Researcher: The binder covers a surface of strands and loops on a single-stranded DNA-binding protein from Nocardioides.

The target sequence is: MKTGKEPDKTEDTTVVVNEVRLQGRLSRDPESRTLPSGDEMWTFLLVVPRPPGGRSRQSVDAIDCVVWGGRVRASVAGWAADDVVEVSGPLRKRFFQGGSGAASRVEVEVTAGRMVKRAAARREASA

The starting binder, a 65-residue minibinder, is: QQITRRELDRYRRIIQEAARRTRSPAKRRFAERVERTLLRAYRNGDADSHWVFYLMENLNNFFSR

Modelled complex:
Amino acid sequence: MKTGKEPDKTEDTTVVVNEVRLQGRLSRDPESRTLPSGDEMWTFLLVVPRPPGGRSRQSVDAIDCVVWGGRVRASVAGWAADDVVEVSGPLRKRFFQGGSGAASRVEVEVTAGRMVKRAAARREASA
Amino acid sequence: QQITRRELDRYRRIIQEAARRTRSPAKRRFAERVERTLLRAYRNGDADSHWVFYLMENLNNFFSR
Repeated sequence: MKTGKEPDKTEDTTVVVNEVRLQGRLSRDPESRTLPSGDEMWTFLLVVPRPPGGRSRQSVDAIDCVVWGGRVRASVAGWAADDVVEVSGPLRKRFFQGGSGAASRVEVEVTAGRMVKRAAARREASA
Repeated sequence: QQITRRELDRYRRIIQEAARRTRSPAKRRFAERVERTLLRAYRNGDADSHWVFYLMENLNNFFSR
């Protein structure tokens, strides 16, 4: 008999392990939009550095984030470009059909977050 | 990044078919609202793929009631 003699089938429907924790810099101010249901949706792009010496020449990952509500929405509304924040929530993979076929994107549905470092007073010094 | 015109047309067909199939006037009116919201956003350059996905999820959730 093989080693997997009792698969945990009855508990698969009640156990969800899907949480990502990221720290990074906001590339722009978060944006809000209202859906037909009245729900307010906030989105932002989080730039997360990669360690040096990795397998890819990319130095950062730009991670799409979305916020639907809760205390974190009030926090996100106060965030701005170049702030460093920490966020956490489930990872969501989405599929959509385009003119050229199926595509997919991954985003974090942020349920918790905090300011780590506010951008310097002159975060737009070149402006 | 905004969806393409081909993607827009596909989403519109999905919404229109949902509106056609339902016997619920409330669901039909909601689907029509979703389509208007999508078209307005597309005209403004604001119909990015992430938002459109949630717009369609909004429709599906309402139709599941």

How does it sit?

Modeller: Its third helix lies across the target's strands, from Leu35 and Met41 to Arg94 and Glu107. The second helix meets the target loop at Pro36 and Ser37, and the first reaches Gln97 and Gly98. Structures and outcomes alike are computed, not measured, with each effect judged by comparing modelled interfaces. Every round edits the best binder so far, called the reference.

Researcher: What happens with Phe30 to Tyr, in the second helix?

Modeller: Predicted binding is reduced. The ring still rests on target Pro36 and Ser37 and gains a hydrogen bond to the Ser37 backbone, but binder Asn58 loses its own bond to that backbone. The new bond may simply displace a useful one. Phe30 stays.

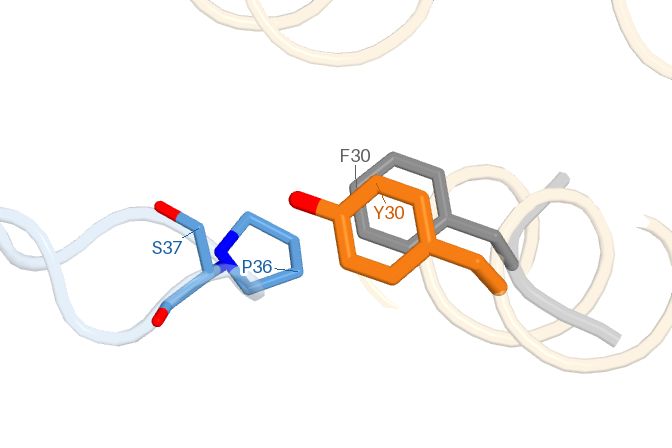
Phe30 to Tyr beside target Pro36 and Ser37, with the old side chain gray, the new one orange and target residues blue. Throughout, dashed lines are the polar contacts of just the one model drawn; a bond that most other predictions lack is treated as absent in the text.

Researcher: And Asp46 to Arg, in the loop before the third helix?

Modeller: Predicted binding is improved. The backbone hydrogen bond to target Arg33 remains, and the long, positive side chain adds a salt bridge to target Glu31. That attraction seems to outweigh having the like charge of target Arg33 nearby. Arg46 enters the reference.

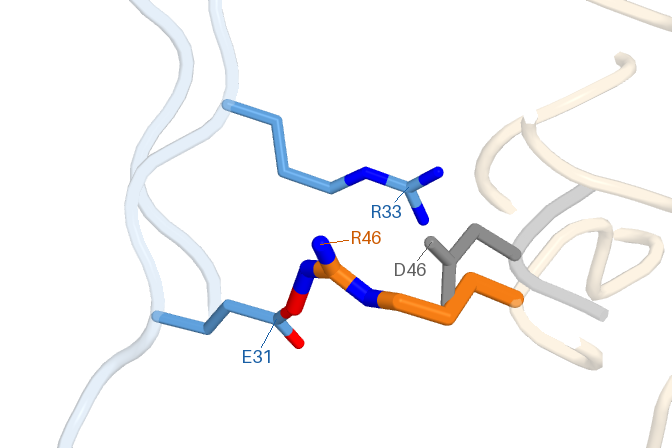
Asp46 to Arg, with target Glu31 and Arg33.

Researcher: What about Tyr54 to Arg, in the third helix?

Modeller: This is predicted to be severely damaging. Tyrosine lies against target Met41 and Trp68 and hydrogen-bonds to Arg94 and Glu107. With arginine, the model cannot settle on a placement for the binder. A positive charge plausibly fits badly among hydrophobic side chains and near target Arg94. The edit is dropped.

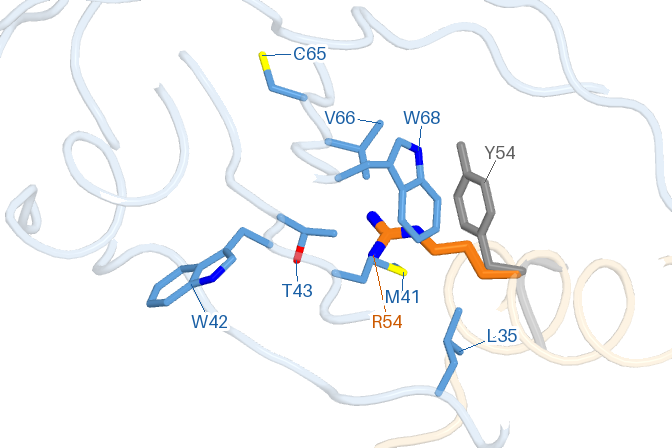
Tyr54 to Arg, laid onto the reference pose, near target Leu35, Met41, Val66 and Trp68.

Researcher: Suppose His50 to Leu comes with Tyr54 to Ala, on the same helix?

Modeller: Predicted binding is stronger, and both edits are carried forward. Leu50 gives up histidine's hydrogen bond to target Glu107 but extends its contacts to Thr43, Asp64 and Val66. Ala54 sheds tyrosine's hydrogen bonds and sits against target Leu35, Met41 and Trp68. A close nonpolar fit may be worth more than those bonds, though neither edit can be credited separately.

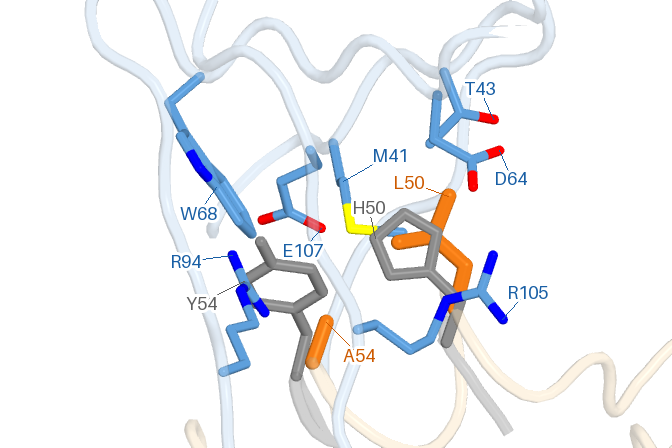
His50 to Leu and Tyr54 to Ala, with target Met41, Thr43, Asp64, Trp68 and Glu107.

Researcher: How about Tyr11 to Trp in the first helix, plus Asn58 to Ile in the third?

Modeller: Predicted affinity is far lower, so neither is kept. Trp11 touches target Phe96 as tyrosine does. Ile58 stays against target Leu35 and Ser37, but its hydrocarbon side chain cannot reproduce asparagine's hydrogen bonds to Ser37. Binder Ser49 also loses its bond to target Arg105. Those losses are a likely cause, although the bulkier tryptophan could contribute.

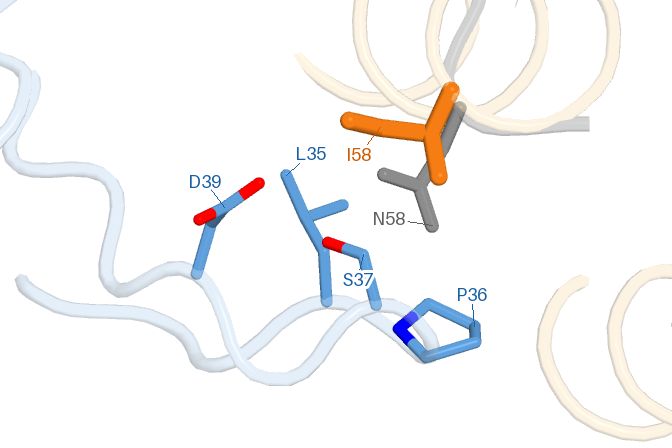
Asn58 to Ile, with target Leu35, Pro36, Ser37 and Asp39.

Researcher: What does Leu38 to Met do, in the second helix?

Modeller: It is predicted to be advantageous, and Met38 joins the reference. Neither side chain touches the target consistently, and the neighbouring binder Thr37 loses contact with target Pro36. The contacts do not explain this gain.

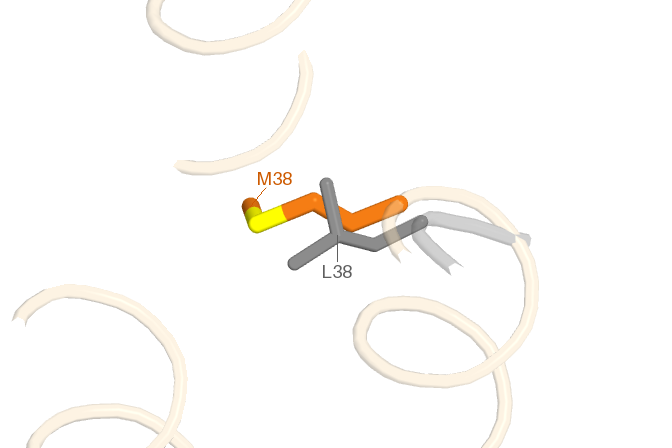
Leu38 to Met, with no target residue near enough to be drawn.

Researcher: And Arg10 to Lys, in the first helix?

Modeller: Predicted binding is essentially unchanged. Arginine touches target Gly98 and Gly99, while lysine keeps the positive charge and touches only Gly98. The missing contact appears to matter little. The reference retains Arg10.

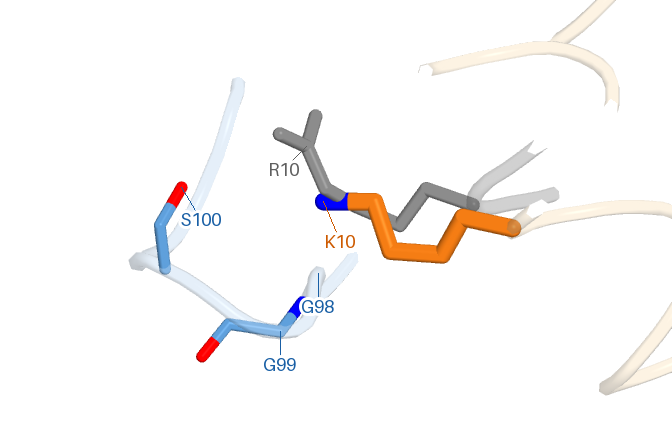
Arg10 to Lys, beside target Gly98, Gly99 and Ser100.

Researcher: What comes of Ala54 to Tyr together with Glu57 to Leu, a helical turn further on?

Modeller: The binder is less likely to bind, by the model. Tyr54 regains its hydrogen bonds to target Arg94 and Glu107, but Leu57 merely touches Arg94 where glutamate forms a salt bridge. Binder Leu50 and Trp51 also lose contact with target Glu107 and Leu35, respectively. The lost charge pair or crowding by the ring could be responsible, and both edits are discarded.

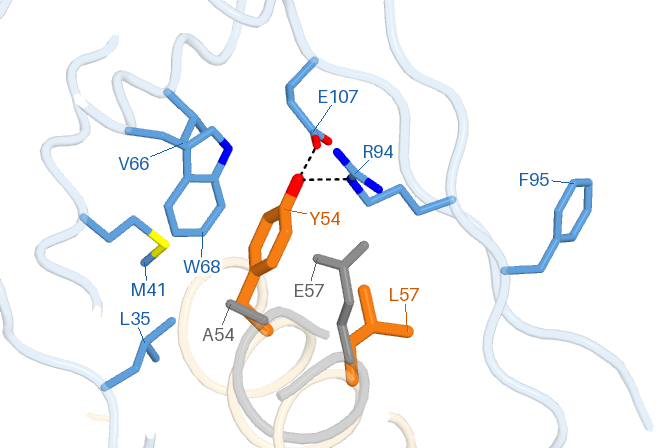
Ala54 to Tyr and Glu57 to Leu, with target Met41, Trp68, Arg94 and Glu107.

Researcher: Take Tyr11 to Val with Leu50 to Glu. How does that fare?

Modeller: Predicted binding is much weaker. Val11 still touches target Phe96. Glu50 forms a salt bridge with target Arg105 but abandons leucine's contacts with Asp64, Val66 and Glu107. Those two acidic residues may repel it, and losing the ring at binder position 11 may add to the cost. The reference stands.

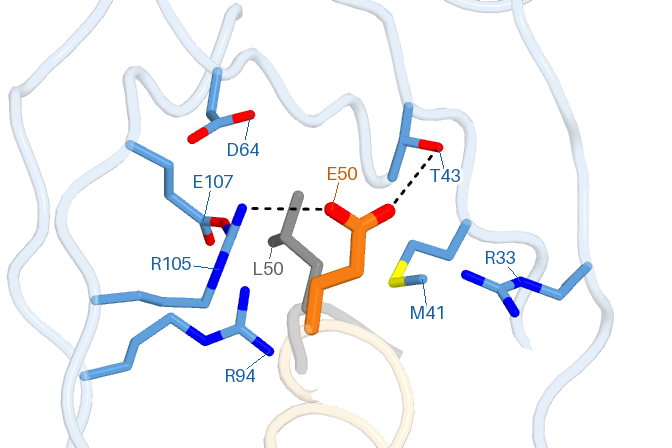
Leu50 to Glu, with target Thr43, Asp64, Arg105 and Glu107.

Researcher: What if Arg46 to Asp is paired with Asn58 to His?

Modeller: Predicted affinity drops sharply, and no reliable bound arrangement emerges. Aspartate cannot replace arginine's salt bridge to target Glu31, and a histidine ring may be unable to match asparagine's hydrogen bonds to target Ser37. The pair could therefore loosen both ends of this stretch of the binder. Neither edit is retained.

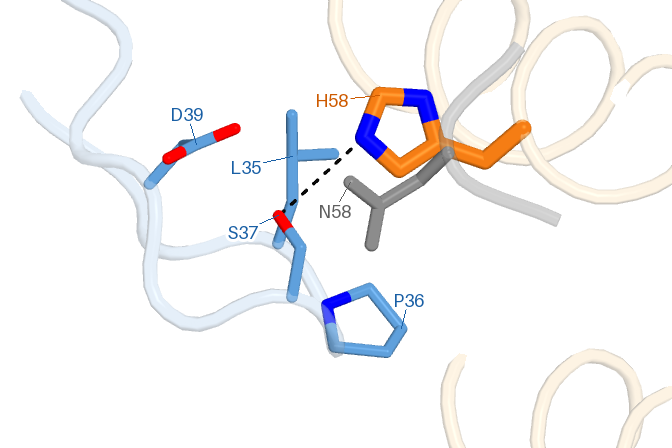
Asn58 to His, near target Leu35, Pro36, Ser37 and Asp39.

Researcher: And Arg46 to Phe, on its own?

Modeller: Predicted binding is weaker, so Arg46 remains. Phenylalanine preserves the backbone hydrogen bond to target Arg33 and removes the like charge beside it, but forfeits the salt bridge to Glu31. That suggests the charge pair is worth more than relief from the repulsion.

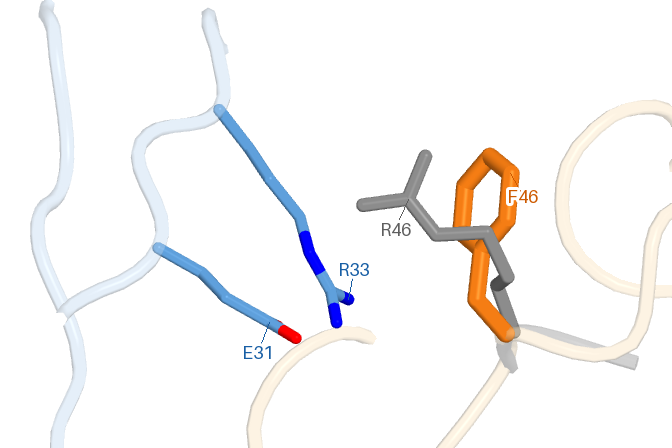
Arg46 to Phe, with target Glu31 and Arg33.

Researcher: What about Tyr11 to Phe, with the binder's own Arg33 to His in the second helix?

Modeller: The pair is predicted to be highly damaging and is set aside. Phe11 keeps the contact with target Phe96. His33 still touches target Pro36 but lacks arginine's hydrogen bond to its backbone, and binder Trp51 and Leu55 both lose target Leu35. The hold on that region seems to slacken, though the missing tyrosine hydroxyl might also matter.

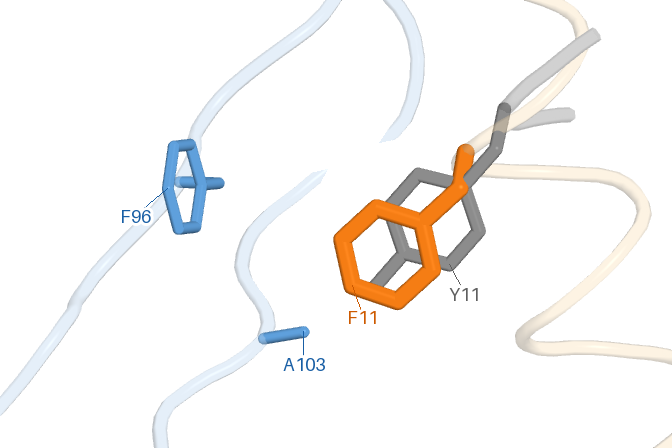
Tyr11 to Phe, with target Phe96 and Ala103.

Researcher: How do Arg10 to Leu and Ser49 to Tyr, at the start of the third helix, work out?

Modeller: They are predicted to be tolerated, with no clear gain. Leu10 has no lasting hold on the target's glycine loop. Tyr49 trades serine's hydrogen bond to target Arg105 for contact with Phe96, and packing shifts along the third helix. Gains and losses may cancel, and the reference is left as it is.

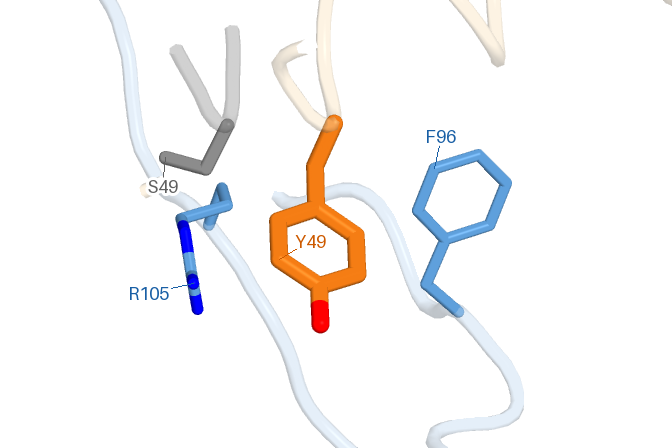
Ser49 to Tyr, with target Phe96 and Arg105.

Researcher: And Ser49 to Asn alongside Leu50 to Lys?

Modeller: By the model, this variant is far less likely to bind. It has no dependable pose to compare with serine's bond to target Arg105 or leucine's packing on Asp64, Val66 and Glu107. Lysine might seem suited to those acids, but burying its charge near target Val66 and Arg105 could be costly. Asparagine's share is unknown, and both edits are dropped.

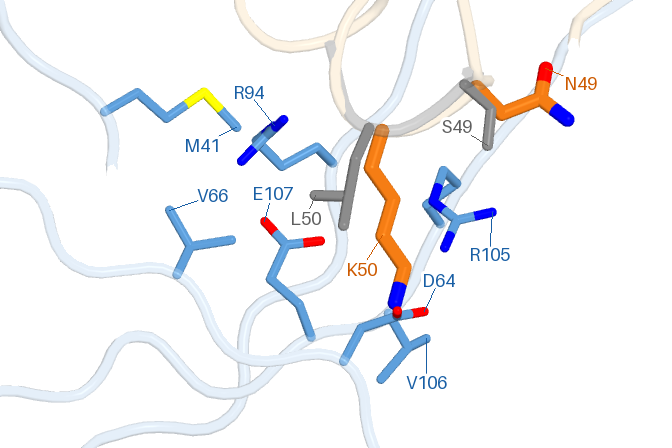
Ser49 to Asn and Leu50 to Lys, laid onto the reference pose, near target Asp64, Val66, Arg105 and Glu107.

Researcher: What does Ser49 to Tyr do in combination with Asn58 to Asp?

Modeller: Predicted affinity is higher, and both go into the reference. Tyr49 replaces serine's hydrogen bond with packing against both target Phe96 and Arg105, surfaces that suit an aromatic ring. Asp58, similar in shape to asparagine, keeps the hydrogen bonds to target Ser37 despite the nearby negative charge of Asp39. Tyr49 brings no net gain in its earlier pairing, but the different partner edits leave the credit unresolved.

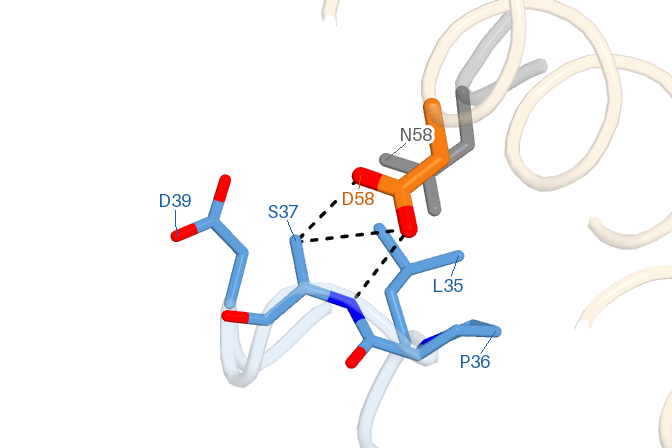
Asn58 to Asp, with target Leu35, Pro36, Ser37 and Asp39.

Researcher: How about Glu7 to His, in the first helix, with Leu50 to Gln?

Modeller: Predicted binding stays about the same. His7 touches target Phe96 just as glutamate does. Gln50 loses target Val66 but hydrogen-bonds to Glu107 and the Cys65 backbone, so an uncharged polar side chain can apparently compensate for lost packing. Glu7 and Leu50 remain in the reference.

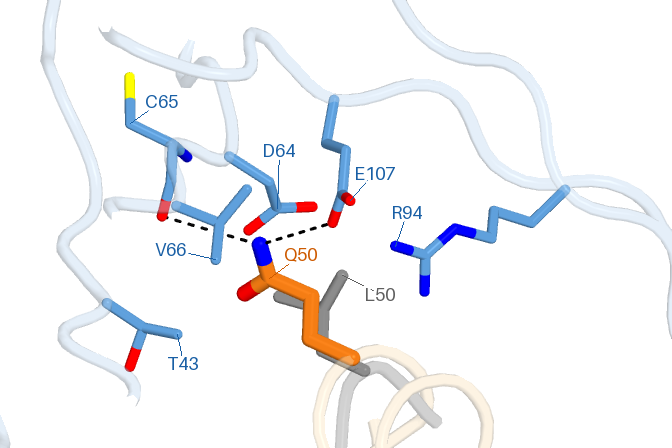
Leu50 to Gln, with target Asp64, Cys65, Val66 and Glu107.

Researcher: And Arg10 to Met with Leu50 to Tyr?

Modeller: Predicted binding is reduced, and neither is adopted. Met10 touches target Gln97 but loses the hydrogen bond arginine now makes to the Gly98 backbone. Tyr50 bonds to target Asp64 and the Val106 backbone while losing Val66. The ring may be too bulky for this spot, although the change at binder position 10 could contribute.

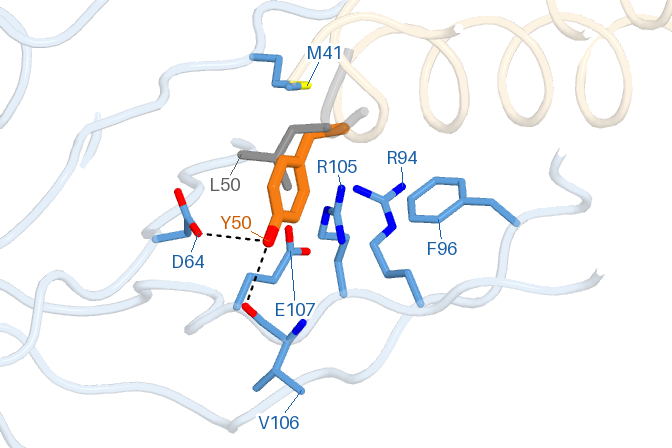
Leu50 to Tyr, with target Asp64, Arg105, Val106 and Glu107.

Researcher: What is the effect of Arg46 to Val?

Modeller: Predicted affinity is lower. As with phenylalanine, the backbone bond to target Arg33 survives and the salt bridge to Glu31 disappears, again pointing to the value of the positive charge. Binder Tyr11 also loses a hydrogen bond to target Gln97. Arg46 is kept.

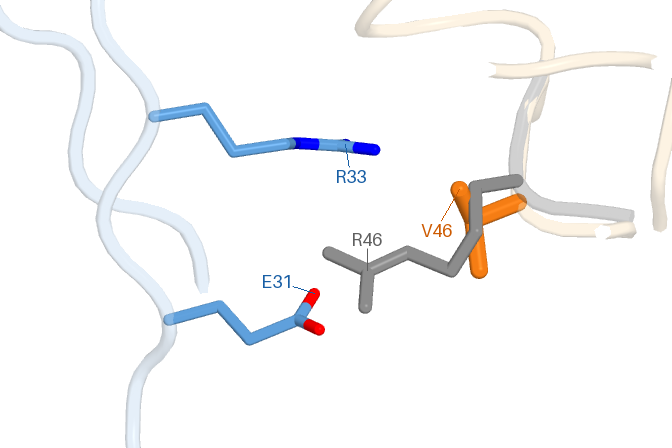
Arg46 to Val, with target Glu31 and Arg33.

Researcher: What about Arg10 to Asn, plus Asp48 to Tyr in the loop before the third helix?

Modeller: Predicted binding is greatly reduced, so the reference holds. Asn10 preserves the hydrogen bond to the target Gly98 backbone, whereas Tyr48 only rests against target Arg33, where aspartate forms a salt bridge. Since binder position 10 accepts lysine, the lost bridge is the likelier cause, though it is not isolated.

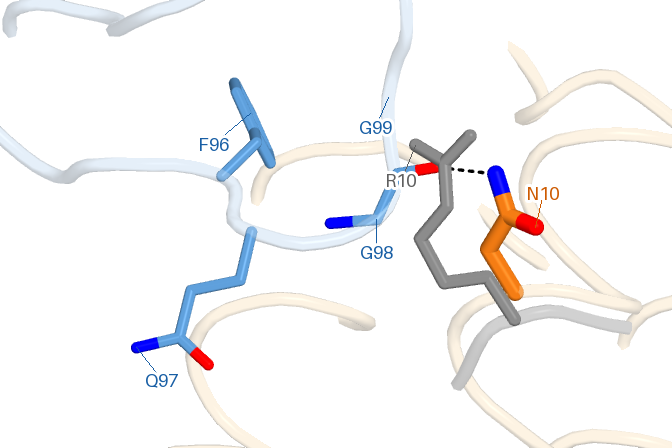
Arg10 to Asn, with target Phe96, Gln97, Gly98 and Gly99.

Researcher: Which design comes out best overall?

Modeller: The one carrying Leu38 to Met, Asp46 to Arg, Ser49 to Tyr, His50 to Leu, Tyr54 to Ala and Asn58 to Asp. Its predicted binding is far stronger than the starting binder's, and its interface is modelled with confidence.

Its sequence is: QQITRRELDRYRRIIQEAARRTRSPAKRRFAERVERTMLRAYRNGRADYLWVFALMEDLNNFFSR

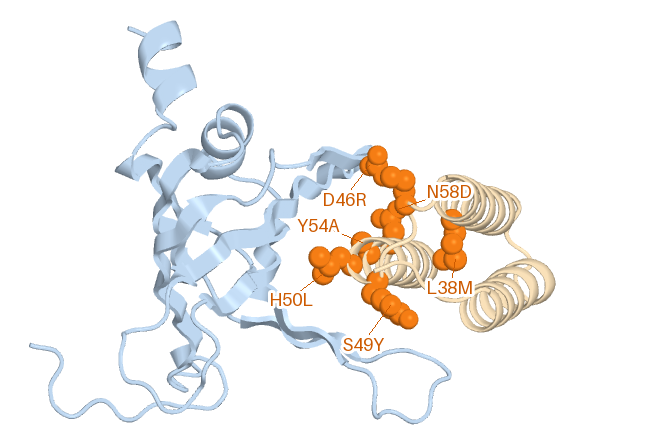
The final complex, with the target pale blue, the binder pale orange and side chains that differ from the start as orange spheres.

Researcher: So what does this target want from a binder?

Modeller: The predictions favor a largely nonpolar third helix flanked by matched charges. Binder Trp51, Ala54 and Leu55 cover the target patch around Leu35 and Met41, while Tyr49 and Phe53 lie against target Phe96 and Arg105. Binder position 50 suits a medium-sized, uncharged side chain such as leucine or perhaps glutamine. At the edges, binder Arg46 pairs with target Glu31, Asp48 with target Arg33, and Glu57 with target Arg94, with the clearest evidence for Arg46. Binder position 58 appears to need a compact hydrogen-bonding partner for target Ser37, either aspartate or asparagine. Binder Phe30 and Arg33 hold target Pro36, and Met38 is favored for reasons the contacts do not reveal.

The predictions argue against arginine at binder position 54 and, less certainly because those edits come in pairs, against a charge or large ring at 50 and against replacing Tyr11. They also discourage giving up the salt bridges, or adding a hydrogen bond at the expense of an existing one.